# Refining an antibody against a Clostridium DUF5659 protein

A tyrosine on a short strand marks this site on the DUF5659 domain-containing protein from Clostridium, with helices and a charged loop making up most of the rest.

Target sequence: MNNLNEKYYSVHSLMLANAITFITGLKPMKFDDVNREDKKVFSFEKTEELIEAMNILNEAKNKLRR

Starting antibody Fv: VH: QVQLVQSGAELKKPGASVKLSCKASGYTFTSYDMSWVKQATGQGLEWIGEINPETGAAYYNEKFKGRATLTADKSTSTAYMELRSLRSEDSAVYFCARQDEDSFFDIWGTGTTVTVSS VL: DIQMTQSPSSLSASVGDRVTITCKASDHVFLYLAWYQQKPGQAPRLLISGASILDTGVPSRFSGSGTGKDYTLTISSLQPEDFATYYCQQNFSYPYTFGGGTKVEIK

Computed backbone of the complex, before any changes:
């Protein structure tokens, strides 16, 4: 098991990362994506607050896209 | 209108290589990542990897890394998957699939059957 | 890797039945969850994206729900054309992974 996957969720969308910071104040660590050279990754610690933010934001996005 | 047409069936011997094609039409080829998926006869689905046709950047499932190569030809709107050092367990139907903006596979190719037998 | 455990592996049902298929992820996938339908000899077809969004042309008898690690596909009234194999798939984390499939058969 990858030790980074134990501690962090990787967010690949700048827009989603900014939305998380907007609603929670949480700030990610920014990295180049070692898996895709054409992408960046925004890593957030696995916390209850992050999990809730991810669900709220994706539920809202899905609802408004209809 | 949007479609992915894949190359025809392949019969190969162990140790050989195969290069499968997936021709896109009806949309802007370089605007969507392309995934490749394996389905052995009577089995489930296994993700091989994906490629950005604009940049050529690719990611591979570790299970296929070192044996699979994904490429794309922008001028012909065609994605390719090459699988080297074929084994009998590589016998399967191989699909290409277009990824939408959220990486869901919204358009699937017709599939190419690869049979590896001695 | 995130494992997707799909259940049941097969089921028998009659036309008109309500069918429920579940998919459990080994870690949170945050609604990055799809359902595909596959008939014999055909490519998979996207039914549902984002855990709950019906793809274009998919009948309204199909619905998806769930959050976190636990997701459900429901067919409210099974039709003859719905006898197929159904797969869930997560696309939150590399490598993307599929559930083992659920074969829905006529009783």
């Amino acid at each position: 098991m990858n030790n980074l996957n134990e501690k962090y969720y990787s967010v690949h969308s700048l827009m989603l990362a900014n939305a998380i910071t907007f609603i929670t104040g949480l700030k990610p660590m920014k990295f180049d994506d070692v898996n895709r050279e054409d992408k960046k990754v925004f890593s957030f610690e696995k916390t209850e607050e992050l999990i809730e933010a991810m669900n709220i934001l994706n539920e809202a996005k899905n609802k408004l896209r209809r | 209108q949007v479609q992915l047409v894949q190359s025809g069936a392949e019969l190969k011997k162990p140790g050989a290589s195969v290069k499968l094609s997936c021709k896109a039409s009806g949309y802007t080829f370089t605007s969507y990542d392309m995934s490749w998926v394996k389905q052995a006869t009577g089995q489930g689905l296994e993700w091989i990897g994906e490629i950005n046709p604009e940049t050529g950047a690719a990611y591979y499932n570790e299970k296929f890394k070192g044996r699979a190569t994904l490429t794309a030809d922008k001028s012909t709107s065609t994605a390719y998957m090459e699988l080297r050092s074929l084994r009998s367990e590589d016998s399967a139907v191989y699909f290409c699939a277009r990824q939408d903006e959220d990486s869901f596979f919204d358009i699937w190719g017709t599939g190419t059957t690869v049979t590896v037998s001695s | 890797d995130i494992q997707m455990t799909q259940s049941p592996s097969s089921l028998s049902a009659s036309v008109g039945d309500r069918v429920t298929i579940t998919c459990k992820a080994s870690d949170h996938v945050f609604l990055y969850l799809a359902w595909y339908q596959q008939k014999p000899g055909q490519a998979p077809r996207l039914l549902i994206s984002g855990a709950s969004i019906l793809d274009t042309g998919v009948p309204s008898r199909f619905s998806g729900s769930g959050t976190g690690k636990d997701y459900t596909l429901t067919i409210s009234s099974l039709q003859p054309e719905d006898f197929a194999t159904y797969y869930c798939q997560q696309n939150f984390s590399y490598p993307y992974t599929f559930g083992g499939g659920t074969k829905v058969e006529i009783k």

Heavy- and light-chain residues carry the prefixes H: and L:, numbered sequentially along each chain, and unprefixed residues belong to the target. Every structure and every gain, loss or tie described here was computed rather than measured. Each trial was built on the best design so far and compared with it.

## 1. H:D33L and L:F30W

H:Asp33 formed a salt bridge with Arg36, while L:Phe30 lay against Tyr9, Ile51 and Met54 and hydrogen-bonded to Asn58 through its backbone. Together, H:D33L and L:F30W were predicted to hurt binding badly, and both were dropped. No reliable complex emerged. Leucine cannot pair with a charge and tryptophan needs more room, so either could have been responsible.

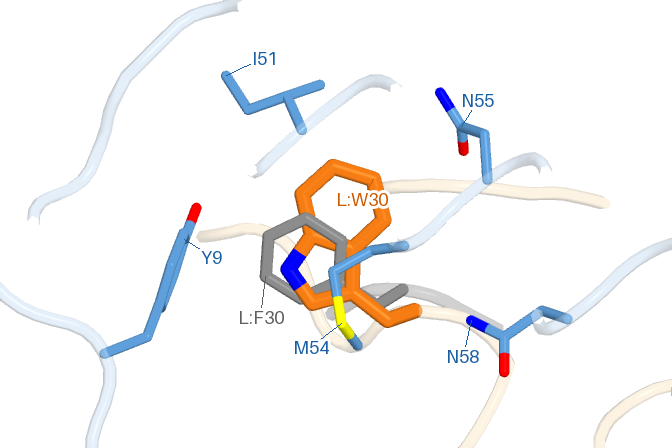
L:F30W beside Tyr9, Ile51 and Met54, with the old side chain gray, the new one orange and target residues blue. Each close-up shows one of several predicted models, with close polar atoms joined by dashes; the text counts only contacts that most of the models share.

## 2. H:Y59W and L:G50S

H:Tyr59 rested on Asn35 and Arg36, and the backbone of L:Gly50 bonded to Asn62. Per the model, H:Y59W with L:G50S probably left recognition about the same, so neither was kept. Serine preserved the backbone bond, which needs no particular side chain. Tryptophan touched only Arg36, while H:Thr55 and H:Ala57 lost hold of Asp38.

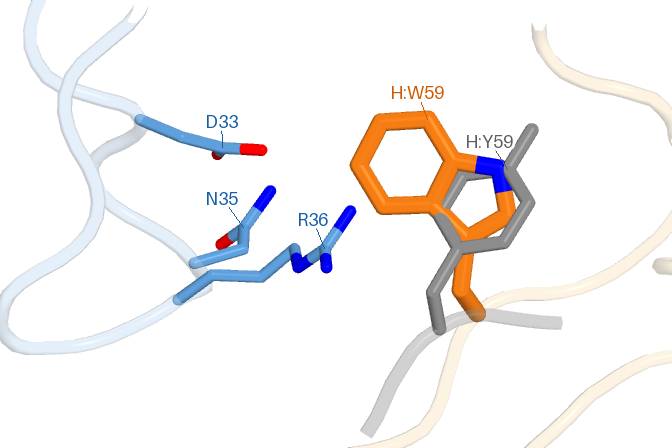
H:Y59W near the target's Asp33, Asn35 and Arg36.

## 3. H:A57F and L:F30W

H:Ala57 touched Asp38, and L:Phe30 sat on Tyr9, Ile51 and Met54. Modeling suggested that, upon H:A57F and L:F30W, the binder lost affinity, and the pair was discarded.

The antibody shifted. H:Phe57 spread across Arg36, Glu37 and Asp38, and L:Trp30 met Tyr9, Lys46 and Ile51 but not Met54. New contacts elsewhere apparently did not repay the lost salt bridges to Lys46 and Lys61.

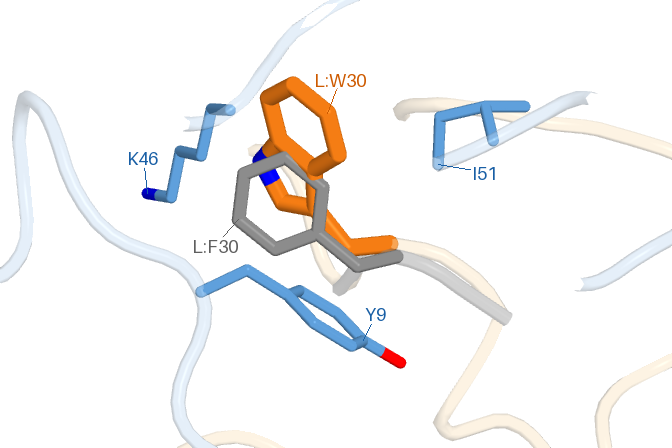
L:F30W with Tyr9, Lys46 and Ile51, the old binder laid onto the new pose.

## 4. H:N52F and L:F92L

Next came H:N52F, at a hydrogen bond to Asp38, and L:F92L, at a ring touching Tyr9 and Met54. The pair was predicted to weaken binding severely and was rejected. The model could not place the antibody with confidence. Losing either the hydrogen-bond donor or the flat aromatic surface might explain this.

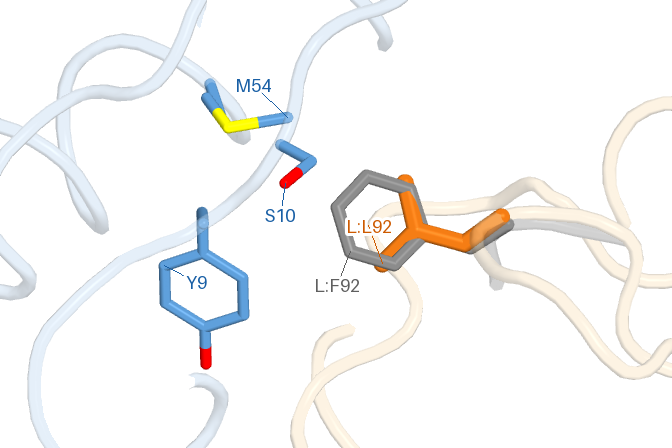
L:F92L near Tyr9, Ser10 and Met54.

## 5. L:D27N and L:F30Y

L:Asp27 touched and hydrogen-bonded to Tyr9 and formed a salt bridge with Lys46, close to where L:Phe30 met Ile51 and Met54. Per the model, L:D27N with L:F30Y probably impaired recognition greatly, and neither stayed. No dependable pose was found. These modest-looking changes removed a charge and brought a hydroxyl to a largely nonpolar patch, both plausible costs.

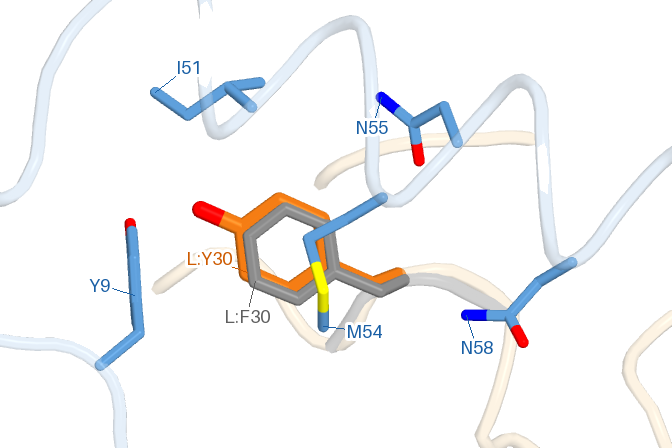
L:F30Y with Tyr9, Ile51 and Met54, the variant laid onto the earlier design's pose.

## 6. L:H28F and L:F30N

L:His28 and L:Phe30 both leaned on Tyr9 and Ile51. Modeling suggested that, upon L:H28F and L:F30N, affinity fell, so both were set aside.

In a shifted pose, L:Phe28 moved to Glu6, while L:Asn30 bonded to Lys46 and, through its backbone, to Tyr9. Neither covered Ile51, and L:Asp27 lost its hydrogen bond and salt bridge. The new polar contacts seemed a poor trade.

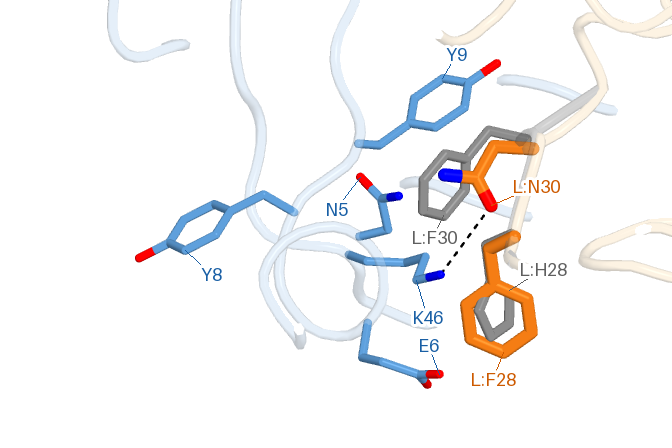
L:F30N and L:H28F near Glu6, Tyr9 and Lys46, the old binder laid onto the new pose.

## 7. L:F30L

Consider L:F30L alone, replacing the ring that bridged Tyr9, Ile51 and Met54. It was predicted to damage binding heavily and was not kept. The complex could no longer be modeled reliably. With no second change to blame, hydrophobicity alone appeared insufficient here, and phenylalanine's particular size and flat shape probably mattered.

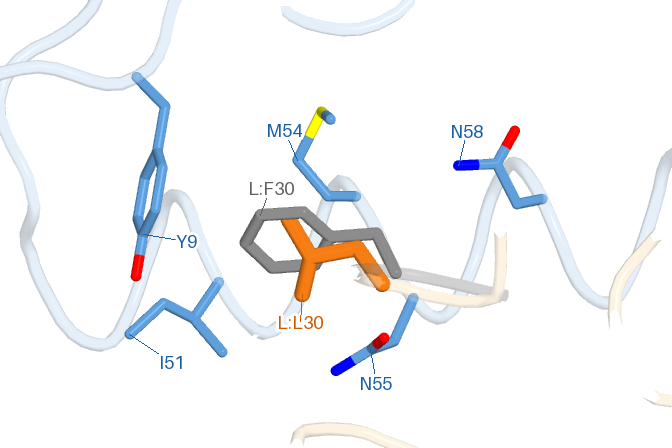
L:F30L with Tyr9, Ile51 and Met54, the variant laid onto the earlier design's pose.

## 8. H:D33N and L:Y32W

H:Asp33 paired with Arg36, whereas L:Tyr32 only grazed Leu16 and Asn58. Per the model, H:D33N with L:Y32W probably impaired recognition severely, and both were abandoned. No convincing complex formed. Asparagine keeps aspartate's shape without its charge, so this result and trial 1 both pointed to the salt bridge, although the bulkier tryptophan could also have been at fault.

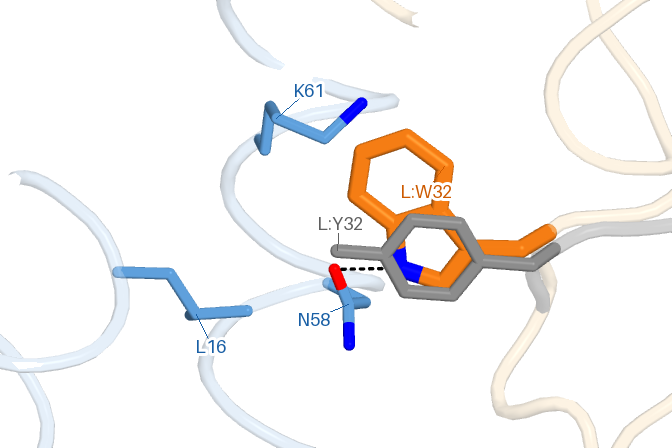
L:Y32W near Leu16, Asn58 and Lys61.

## 9. H:Y59N and L:I53V

H:Tyr59 lay along Asn35 and Arg36, and L:Ile53 touched Asn62. Modeling suggested that, upon H:Y59N and L:I53V, the binder gained affinity, and this became the best design so far. Both smaller residues kept the same partners, so the contacts did not explain the gain. Less bulk may have suited these polar surfaces, but neither change was tested alone.

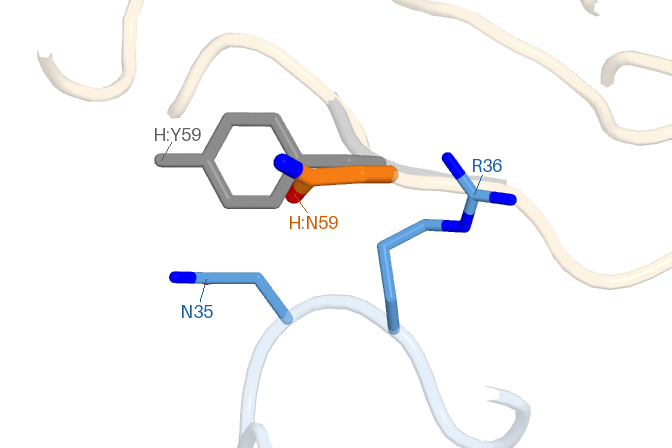
H:Y59N beside Asn35 and Arg36.

## 10. H:A58D and L:N91S

Now take H:A58D, where alanine brushed Asn35 and Arg36, and L:N91S, where asparagine had no consistent target contact. The pair was predicted to help binding, and both were carried forward.

Neither new residue engaged the target more closely. Instead, L:Tyr94 settled against Arg36 and the backbone of L:Gly68 bonded to Asn55. The benefit may have been indirect, or may have come from extra negative charge near Arg36.

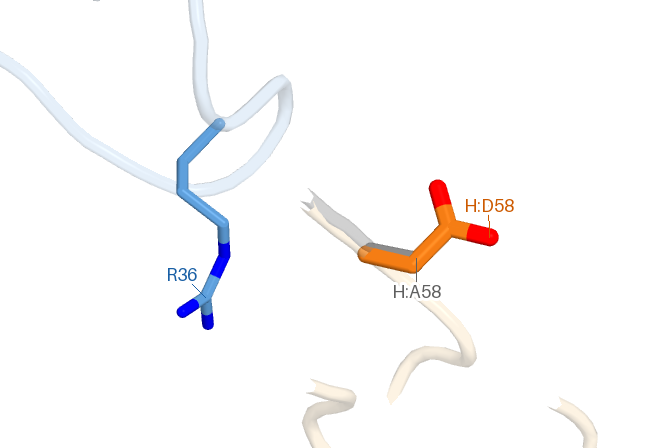
H:A58D near Arg36.

## 11. L:F92Y

L:Phe92 rested against Tyr9 and Met54. Per the model, L:F92Y probably enhanced recognition, and it joined the best design so far. The ring stayed on Tyr9, traded Met54 for Ser10 and gained a hydrogen bond to the Ser10 backbone. This lone change likely worked by giving an added hydroxyl a partner while preserving the aromatic contact.

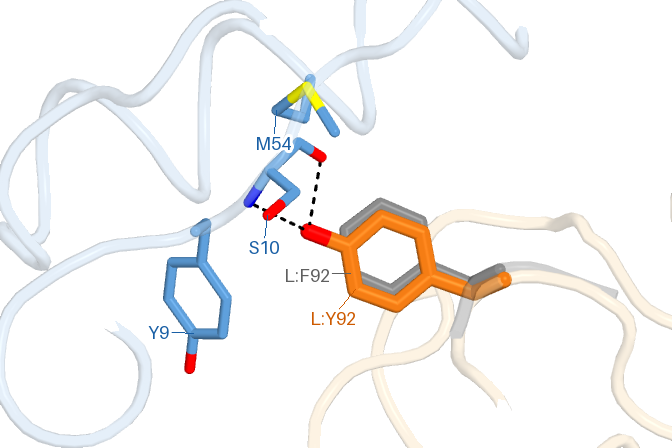
L:F92Y with Tyr9, Ser10 and Met54.

## 12. L:F30D and L:Y92R

L:Phe30 and L:Tyr92 both touched Tyr9, the latter also bonding to Ser10. Modeling suggested that, upon L:F30D and L:Y92R, affinity dropped sharply, and both were rejected. The pose became uncertain. Replacing both rings with charged groups probably stripped away packing and put charge where it was costly to bury.

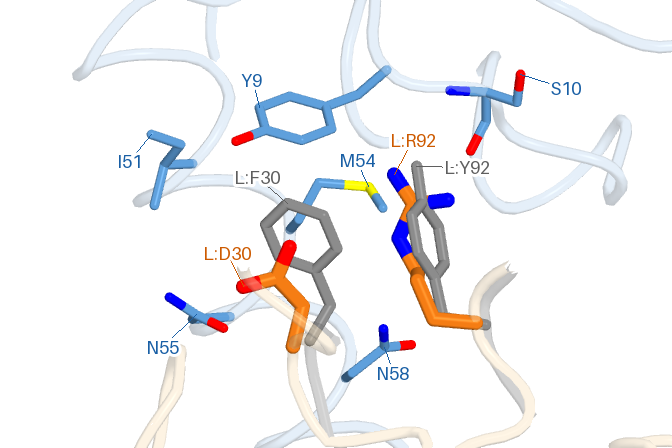
L:F30D and L:Y92R around Tyr9, Ser10, Ile51 and Met54, the variant laid onto the earlier design's pose.

## 13. H:T55D and L:L31F

Turn to H:T55D, at a hydrogen bond to Asp38, and L:L31F, where leucine by now lay on Asn55 and Glu59. They were predicted to hurt binding greatly and were dropped.

L:Phe31 additionally reached Asn58, but H:Asp55 disengaged. H:Asn52 and H:Ala57 lost Asp38, and H:Asn59 lost Arg36. Repulsion between the two aspartates was a likely cause, though the larger ring may have contributed.

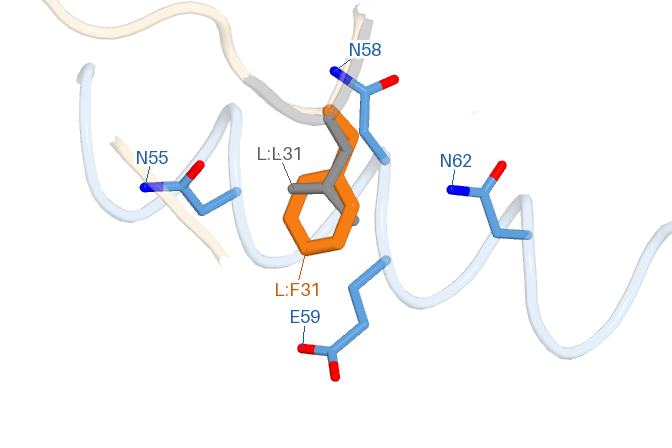
L:L31F near Asn55, Asn58, Glu59 and Asn62.

## 14. H:D102E and L:D27K

H:Asp102 formed a salt bridge with Lys61, and L:Asp27 engaged both Lys46 and Tyr9. Per the model, H:D102E with L:D27K probably impaired recognition drastically, so neither was retained. No trustworthy pose remained. Setting a lysine opposite Lys46 looked more disruptive than lengthening an acid, but the effects were not separated.

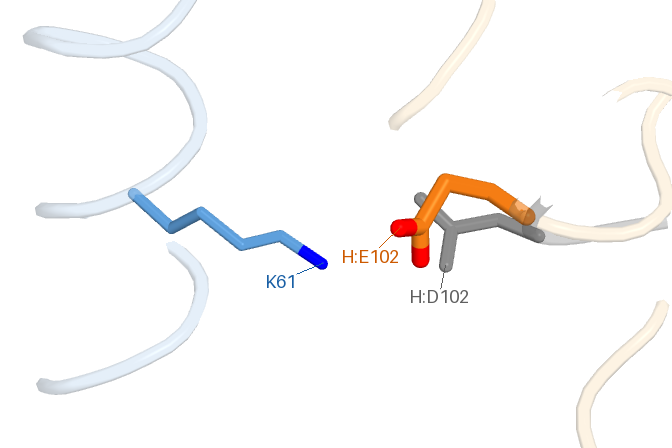
H:D102E near Lys61, the variant laid onto the earlier design's pose.

## 15. H:T55A and L:G50A

H:Thr55 bonded to Asp38, and the L:Gly50 backbone to Asn62. Modeling suggested that, upon H:T55A and L:G50A, the binder roughly retained its affinity, and the best design so far stood.

L:Ala50 kept the backbone bond, H:Ala55 scarcely reached Asp38, and L:Leu31 took over the Asn58 contact from L:Tyr32. The threonine's bond thus seemed dispensable, which supported repulsion as an explanation for trial 13.

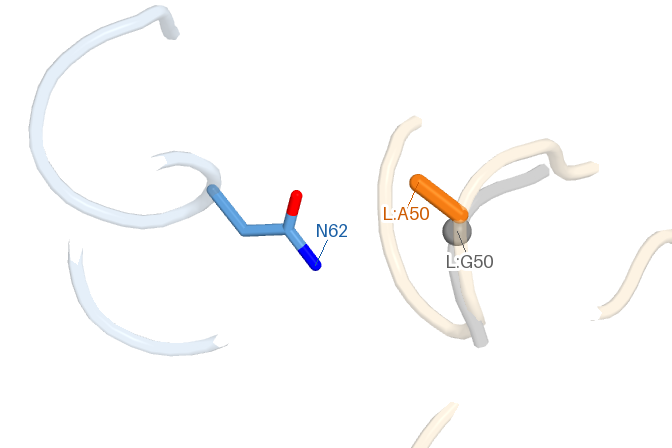
L:G50A beside Asn62.

## 16. H:D58A and L:L31M

H:D58A restored alanine at a position skimming Asn35 and Arg36, and L:L31M replaced the leucine on Asn55 and Glu59. The pair was predicted to weaken binding and was not adopted.

H:Ala58 stayed peripheral, L:Met31 exchanged Asn55 for Asn58, and the framework residue L:Thr67 lost its bond to Glu59. Either the missing charge or the more flexible methionine could have been responsible.

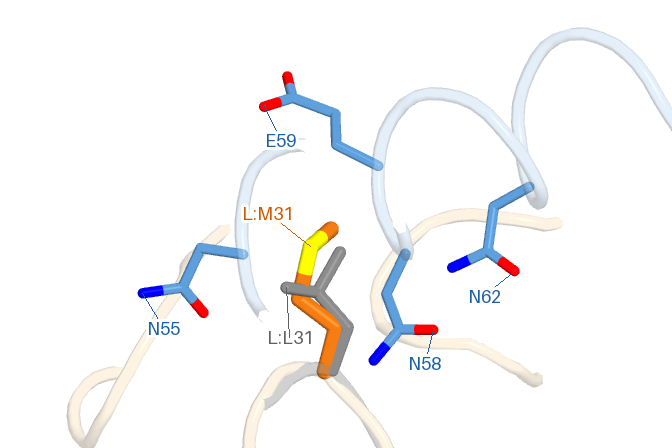
L:L31M near Asn55, Asn58, Glu59 and Asn62.

## What the target wants

The best design overall came from trial 11 and carried H:A58D, H:Y59N, L:I53V, L:N91S and L:F92Y. It was predicted to bind far better than the start, with a confidently modeled interface.

Final sequence: VH: QVQLVQSGAELKKPGASVKLSCKASGYTFTSYDMSWVKQATGQGLEWIGEINPETGADNYNEKFKGRATLTADKSTSTAYMELRSLRSEDSAVYFCARQDEDSFFDIWGTGTTVTVSS VL: DIQMTQSPSSLSASVGDRVTITCKASDHVFLYLAWYQQKPGQAPRLLISGASVLDTGVPSRFSGSGTGKDYTLTISSLQPEDFATYYCQQSYSYPYTFGGGTKVEIK

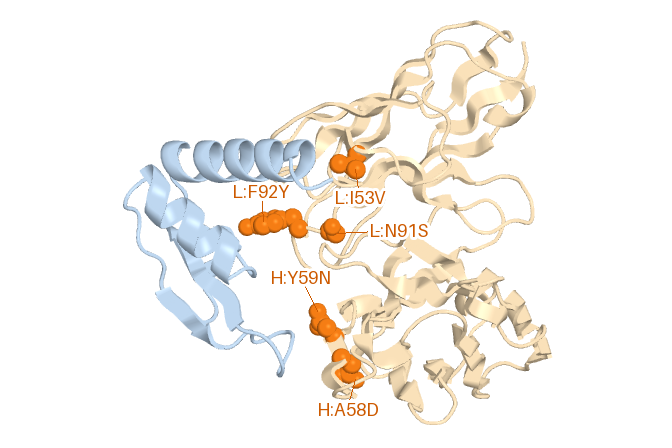
The whole final complex, with the target pale blue, the binder pale orange and side chains that differ from the start as orange spheres.

The predictions favored two aromatic rings around Tyr9: phenylalanine at L:30, reaching Ile51 and Met54, and tyrosine at L:92, bonding to the Ser10 backbone. Every variant that replaced L:Phe30 fared worse.

They also favored acids facing the target's basic residues, with H:Asp33 and H:Glu50 at Arg36, L:Asp27 at Lys46 and H:Asp102 at Lys61, although none was varied alone. Near Asp38, they favored keeping the donor H:Asn52 and a small, uncharged residue at H:55.

Elsewhere, the models preferred leucine at L:31, the compact pair H:Asn59 and L:Val53, and H:Asp58 together with L:Ser91, while L:50 tolerated small side chains. They argued against neutralizing or reversing the salt-bridging acids, placing an acid against Asp38, and adding bulk simply to touch more of the target.